# Editing a nanobody against steroid delta-isomerase

The target is steroid delta-isomerase from Saccharopolyspora terrae.

Target sequence: MLDYAAPQHFPRASAPMNDVMERYIANINDPDPEFAATAFADSYTGEDPVGTGLLELTRQGSMFDLDLFDVPFTPKKAELIAPVRTTFANSAAMAFTFWAEVDGREITIDIIDVMTFDADGKIVHIDAHWGVNTIRLVD

Starting nanobody, numbered sequentially along the chain: EVQLVESGGGLVQAGGSLRLSCAASGSISSVNLVGWYRQAPGKQRVVVASISSGGTIKYSNSVKGRFTISRDNAKNTVYLQMNSLKPEDTAVYYCWLLAWFGVEYWGQGTQVTVSS

Here is the predicted structure of the unmutated complex.
């Protein structure tokens, strides 16, 4: 076995990021009322999609935050395209397809999320990569 | 500015019914989950019922068959019909929603007291 994964060559991540990322997808499909408290830090940031501006969020929402989530589509499901990609740091990425309904029509969006975690394995940052070229109308 | 305002609480005898309403000042049609929690005196806040954006409904075992959650997206309102009430249902009931990115919003709570 090669030694390149030994702690002295690569920093060892302290958080079980794979399970949190998989739970994020599972929560889209079958929402769990306890998910937020177990997955997110008290304060965190995000950009969704990347390029639209940094969101500064708290798990206990403020009066202005909900307008950021008032979008014209209704989530239906999400599916991983490939296994979660973890790193030697407290960061992980996943590629997934997101299904939603807009005005009675179903769409998909192919998304890559890159997440950063604190030492307790809580999400502290999300970059969601998607754009016009990853949106498709489903027949 | 979003607020969640509960109403419909009060004092009721065991076996009676109450209907709780939660009016949101913003749209709830696209949020991940909406529902109700309750907190009995000296206890932790626990989930009672929830309804997802896709329409999936879940109840705690202690209220199944007695409570019904529903939503009216046109009015941005969530309801909890509570039938066959028992003294153990006495609690503050909180409207709650889970938006995207795990952001939670809580109402102020409404007291339900069930006398024996």
């Amino acid at each position: 076995m090669l030694d390149y994964a030994a702690p002295q060559h690569f920093p060892r991540a302290s958080a079980p990021m794979n399970d949190v990322m998989e739970r994020y997808i599972a929560n889209i499909n079958d929402p769990d009322p306890e998910f937020a408290a177990t997955a997110f830090a008290d304060s965190y940031t995000g950009e969704d999609p990347v390029g639209t501006g940094l969101l500064e969020l708290t798990r206990q929402g403020s009066m202005f935050d909900l307008d950021l989530f008032d979008v014209p589509f209704t989530p239906k499901k999400a599916e991983l395209i490939a296994p979660v990609r973890t790193t030697f740091a407290n960061s992980a990425a996943m590629a997934f397809t997101f299904w939603a309904e807009v005005d009675g029509r179903e769409i998909t969006i192919d998304i890559i999320d890159v997440m950063t975690f604190d030492a307790d394995g809580k999400i502290v940052h999300i970059d969601a990569h998607w754009g016009v070229n990853t949106i498709r109308l489903v027949d | 500015e979003v607020q969640l305002v509960e109403s419909g609480g009060g004092l009721v005898q065991a076996g009676g019914s109450l209907r709780l309403s939660c009016a949101a000042s913003g749209s709830i049609s696209s949020v991940n989950l909406v529902g109700w929690y309750r907190q009995a005196p000296g206890k932790q806040r626990v989930v009672v019922a929830s309804i997802s954006s896709g329409g999936t409904i879940k109840y705690s075992n202690s209220v199944k068959g007695r409570f019904t959650i529903s939503r009216d997206n046109a009015k941005n309102t969530v309801y909890l019909q509570m039938n066959s009430l028992k003294p153990e249902d006495t609690a503050v009931y909180y409207c709650w929603l889970l938006a995207w990115f795990g952001v939670e919003y809580w109402g102020q709570g409404t007291q339900v007291t069930v006398s024996s």

Every structure and outcome here comes from a prediction model, and none from an experiment.

1. We begin with V103A, in the binder's CDR3, and the design comes out behind the starting nanobody in the prediction. Val103 rests against the target's Leu57 and Phe69. Alanine reaches neither, although its backbone gains a hydrogen bond to target Tyr44. In this setting, the new bond apparently does not repay the lost hydrophobic contact. The starting sequence remains the parent, our best design so far.

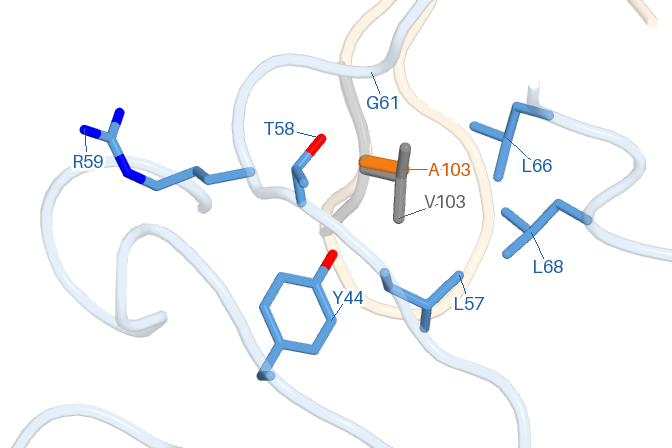
V103A near target Tyr44 and Leu57, with the old side chain in gray, the new one in orange and target residues in blue. Only one of the repeated predictions is pictured each time, with dashes for its possible hydrogen bonds; the text follows the consensus of the predictions, so the two can differ.

2. Next come two CDR3 edits together, L98Q and F101M, and predicted binding is improved. Leu98 only grazes the target, whereas glutamine hydrogen-bonds to target Asn27 and the backbone of Asp32. Met101 keeps phenylalanine's backbone bond to target Tyr44 and its contacts with Asp48 and Ile126, but lets go of Leu55 and Leu57. An amide plausibly suits the polar surroundings of position 98, though we cannot credit either edit alone. Both carry forward.

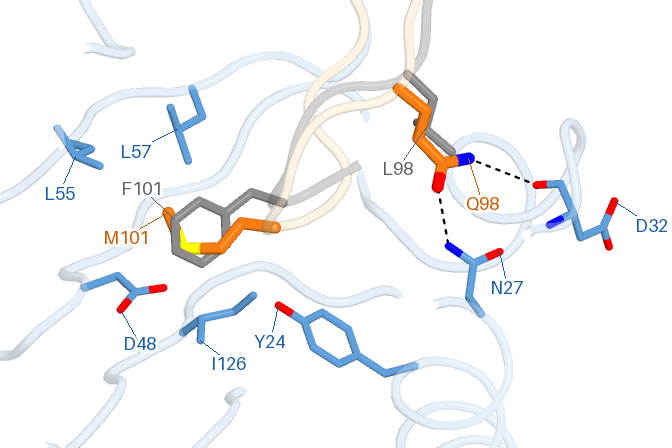
L98Q and F101M with target Asn27, Asp32, Asp48 and Ile126.

3. On this new parent, V103T is predicted to bind more weakly. Threonine has nearly valine's shape, with a hydroxyl in place of a methyl. It keeps the backbone bond to target Tyr44 and adds one from its side chain, but loses target Leu57. An extra hydrogen bond seems a poor trade for making this position polar, and the edit is dropped.

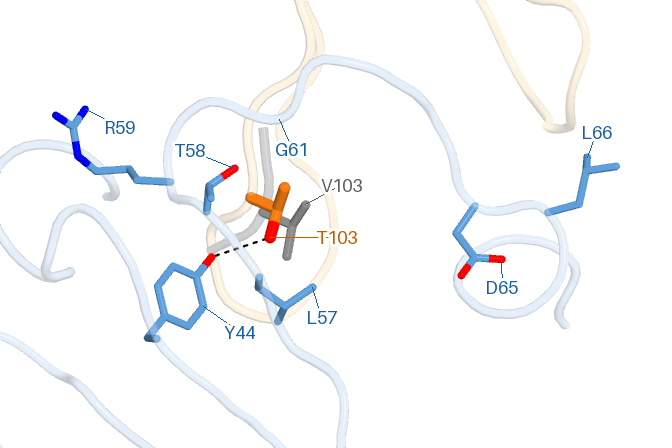
V103T beside target Tyr44 and Leu57.

4. Pairing V103D with E104Q, both in CDR3, is strongly disfavored by the calculation. In the parent, Val103 touches target Leu57, while Glu104 lies against target Ala36 and bonds backbone to backbone with Arg59. The model cannot place the edited binder reliably, so there are no new contacts to read. A charge beside a leucine may be costly, but the two edits cannot be separated. The parent stays.

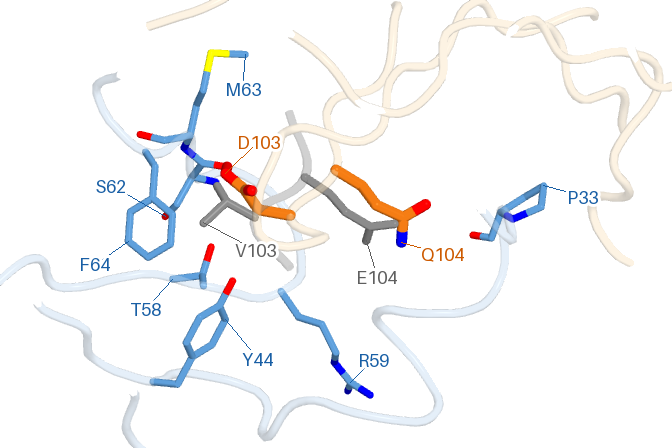
V103D and E104Q with target Tyr44, Thr58 and Arg59.

5. With S30Y in CDR1 and G102I in CDR3, the design is less likely to bind, by the model. Tyr30 spreads over target Phe73, Pro75 and Phe98, but gives up serine's hydrogen bonds to the Phe73 backbone. Ile102 keeps glycine's backbone bond to target Tyr44 and adds packing against Phe40, Tyr44 and Leu57. The lost bonds, or crowding by either larger side chain, may outweigh the added hydrophobic contact. Neither edit is kept.

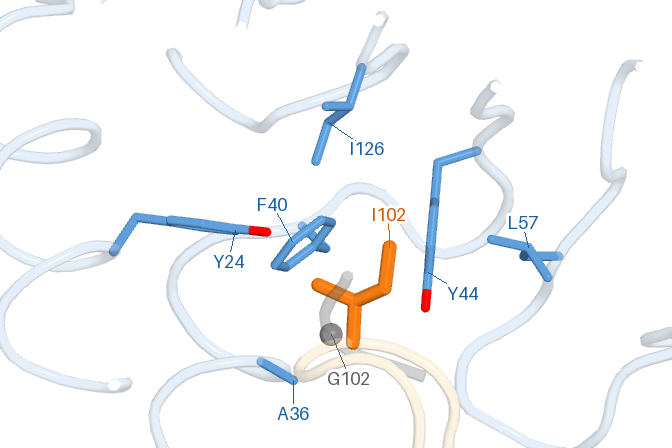
G102I among target Phe40, Tyr44 and Leu57.

6. W100F, in CDR3, leaves predicted binding essentially unchanged. Both rings touch target Leu68, and phenylalanine also reaches Val71, while some contacts elsewhere slip away. Either aromatic side chain appears adequate against this nonpolar surface. The parent keeps its tryptophan.

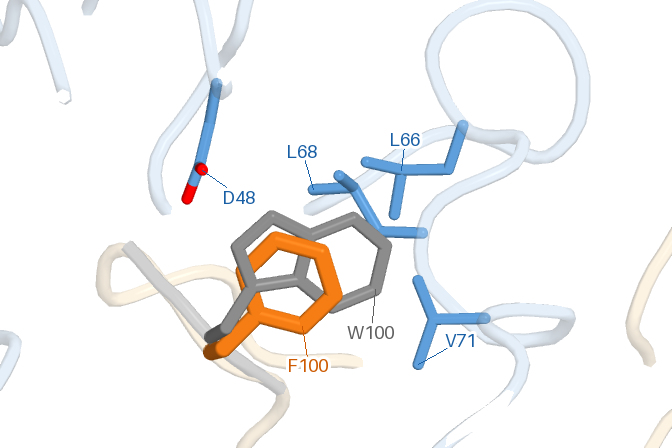
W100F near target Leu68 and Val71.

7. Two neighboring CDR1 edits, N32R and L33F, put the design behind in the prediction. Asn32 touches target Pro31, whereas arginine lies against Ile28. Leu33 covers target Pro31, Asp32 and Pro33, but phenylalanine holds only Pro31. The binder's Gln98 also loses its bond to the target's Asp32 backbone. A poorer fit to this proline-containing loop is a reasonable explanation, though either edit could be responsible. We leave both behind.

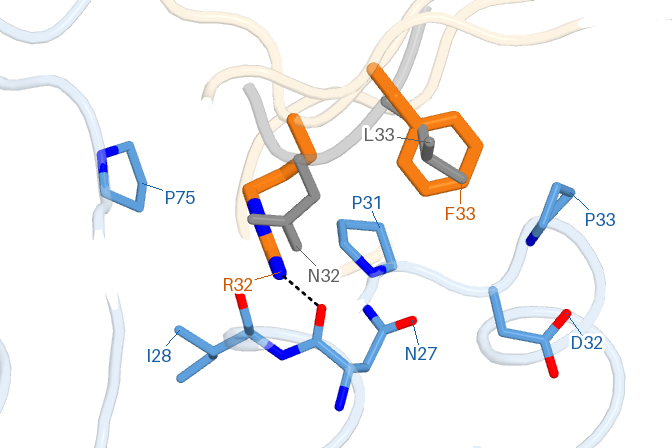
N32R and L33F with target Ile28, Pro31, Asp32 and Pro33.

8. G54V, in CDR2, is predicted to bind more tightly. Glycine has no lasting contact with the target, while valine settles against target Lys76. Lysine carries a hydrocarbon stretch beneath its charged tip, which probably gives a small nonpolar side chain something to lean on. Val54 joins Gln98 and Met101 in the parent.

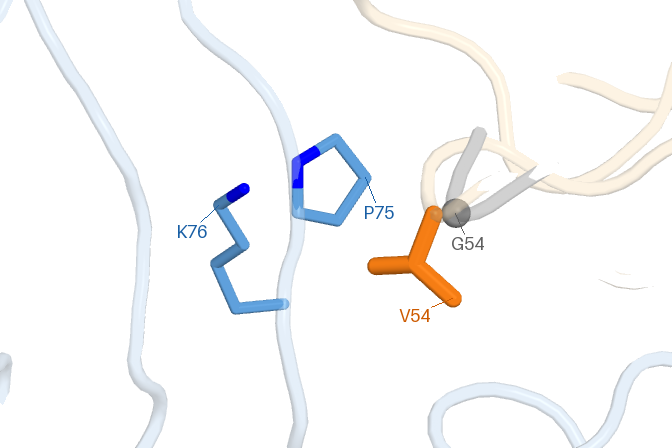
G54V beside target Pro75 and Lys76.

9. Now S30H in CDR1 is combined with V103T in CDR3, and predicted binding is sharply reduced. His30 still touches target Phe73 and gains a hydrogen bond to Thr74, but serine's bonds to the Phe73 backbone disappear. Thr103 bonds to target Tyr44 and loses the contact that valine makes with Phe64 in this parent. Threonine was already unfavorable alone, but on a different parent, so histidine's share is uncertain. Neither is retained.

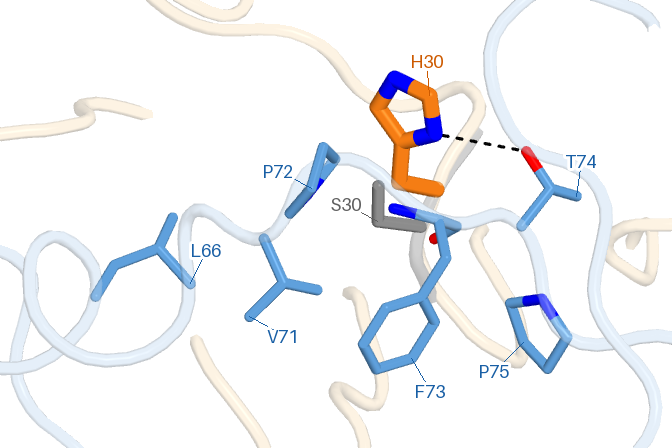
S30H near target Phe73, Thr74 and Pro75.

10. The calculation disfavors V103P. Proline touches target Leu57 in place of Phe64 and lacks valine's backbone bond to Tyr44. It is still nonpolar, but its ring restricts the backbone and removes the amide hydrogen, which may not suit this stretch of CDR3. Valine stays.

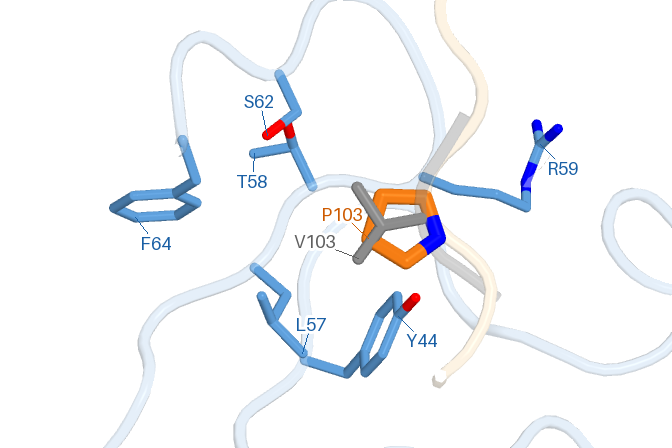
V103P with target Tyr44, Leu57 and Phe64.

11. L33R, alone in CDR1, makes the design much less likely to bind, by the model. Leucine spans target Pro31 and Pro33, while arginine keeps only Pro31, just as phenylalanine did. Proline rings offer a nonpolar surface and nothing to balance a charge, so leucine's shape and chemistry probably both matter. The edit is discarded.

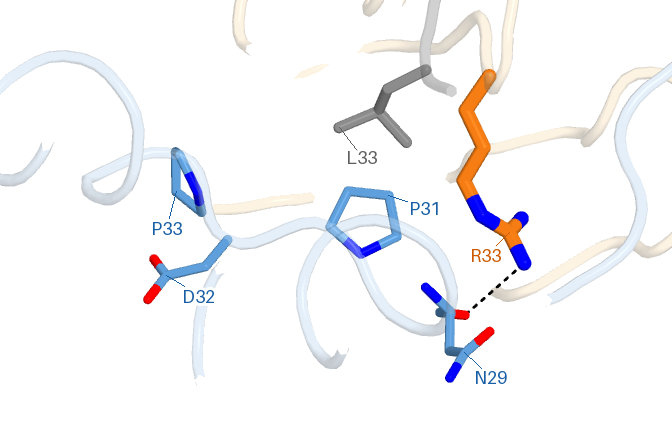
L33R beside target Pro31, Asp32 and Pro33.

12. With Q98K in CDR3, the design comes out far behind in the prediction. Lysine preserves the hydrogen bond to target Asn27 but loses the one to the Asp32 backbone. Glutamine's neutral amide can both donate and accept hydrogen bonds, whereas lysine only donates and brings a charge that is costly to take out of water. That difference likely explains the result, and Gln98 remains.

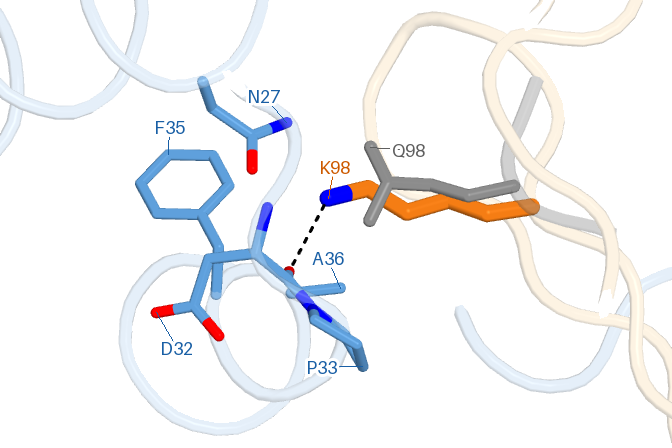
Q98K with target Asn27 and Asp32.

13. We return to V103A, now on the current parent, and predicted binding is about the same. Alanine keeps the backbone bond to target Tyr44 and gives up Phe64. The same edit was unfavorable in the starting nanobody, where valine touched target Leu57 and Phe69. Valine's value therefore seems to depend on its surroundings, though the contacts do not fully explain why. The parent is unchanged.

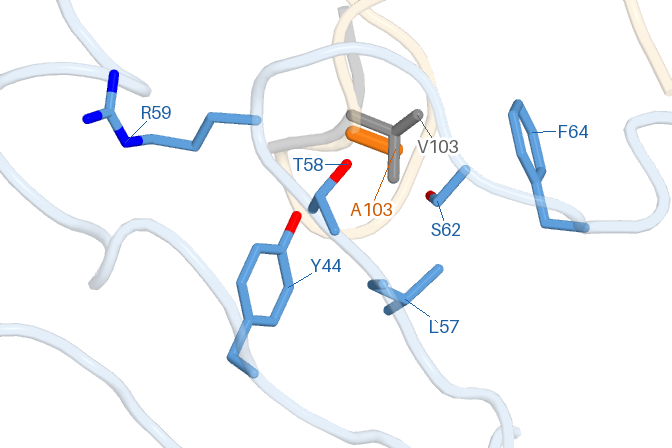
V103A near target Tyr44, Leu57 and Phe64.

14. N32L, in CDR1, is favored by the calculation. Asparagine touches target Pro31, while leucine nestles against Ile28 and Pro75, nonpolar partners that plausibly suit it well. Nearby, the binder's Ser29 gains a backbone bond to target Thr74, and its Ser30 shifts a hydrogen bond from the backbone of target Phe73 to that of Phe69. Leu32 is carried forward.

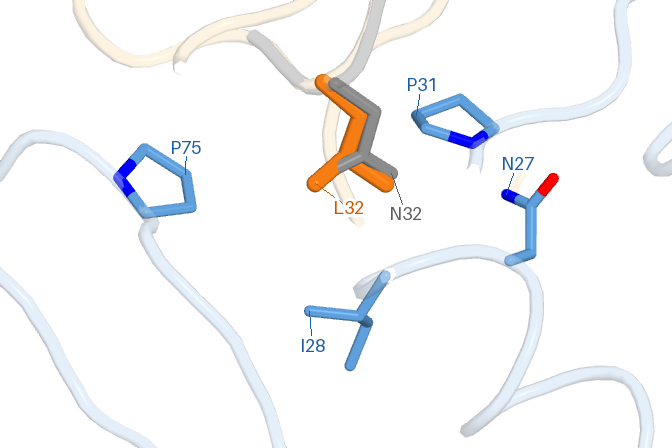
N32L among target Ile28, Pro31 and Pro75.

15. E104W, in CDR3, is predicted to bind more weakly. Glu104 touches target Ala36 and pairs its backbone with those of Arg59 and Gly61. Tryptophan leans on Ala36 and Arg59, but the backbone bonds are gone, and the binder's Tyr105 leaves target Gly61. The bulky ring probably disturbs the alignment of the two chains. Glutamate stays.

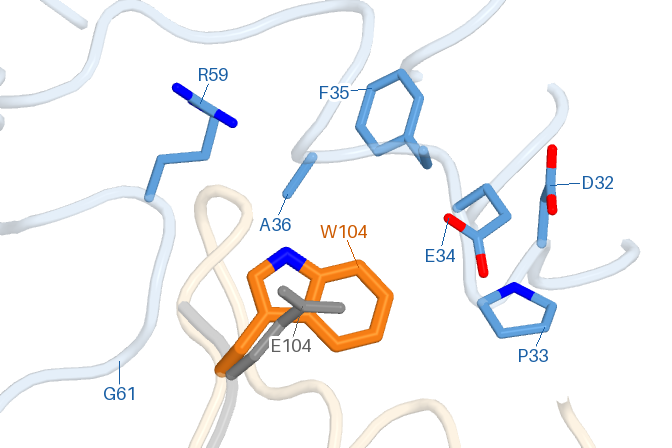
E104W with target Ala36, Arg59 and Gly61.

The best design overall is design 14, carrying N32L, G54V, L98Q and F101M. It comes out far ahead of the starting nanobody in the prediction, and the model is confident in its interface.

Final sequence: EVQLVESGGGLVQAGGSLRLSCAASGSISSVLLVGWYRQAPGKQRVVVASISSVGTIKYSNSVKGRFTISRDNAKNTVYLQMNSLKPEDTAVYYCWLQAWMGVEYWGQGTQVTVSS

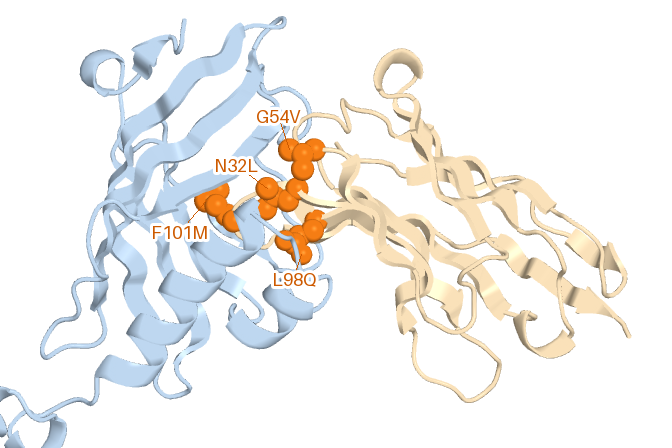
The final complex, with the target in pale blue, the binder in pale orange and the side chains from N32L, G54V, L98Q and F101M as orange spheres.

So what does this target want from a binder? In CDR1 and CDR2, the predictions favor aliphatic side chains: Leu32 against target Ile28 and Pro75, Leu33 across target Pro31 and Pro33, and Val54 on target Lys76. In CDR3, they favor a neutral amide at position 98, bridging target Asn27 and the Asp32 backbone. Met101 accompanies it, reaching target Asp48, Leu57 and Ile126, though its own contribution is untested. Binder position 100 accepts tryptophan or phenylalanine, position 103 suits valine or sometimes alanine, and Glu104 preserves the backbone pairing with target Arg59 and Gly61.

The predictions argue against a positive charge at binder positions 33 and 98, a polar residue or proline at 103, and tryptophan at 104. Replacing the binder's Ser30 with a ring is also suspect, although it was only tried alongside other edits. Added bulk tends to be favored where it meets a nonpolar surface and leaves the binder hydrogen-bonded to the target's backbone.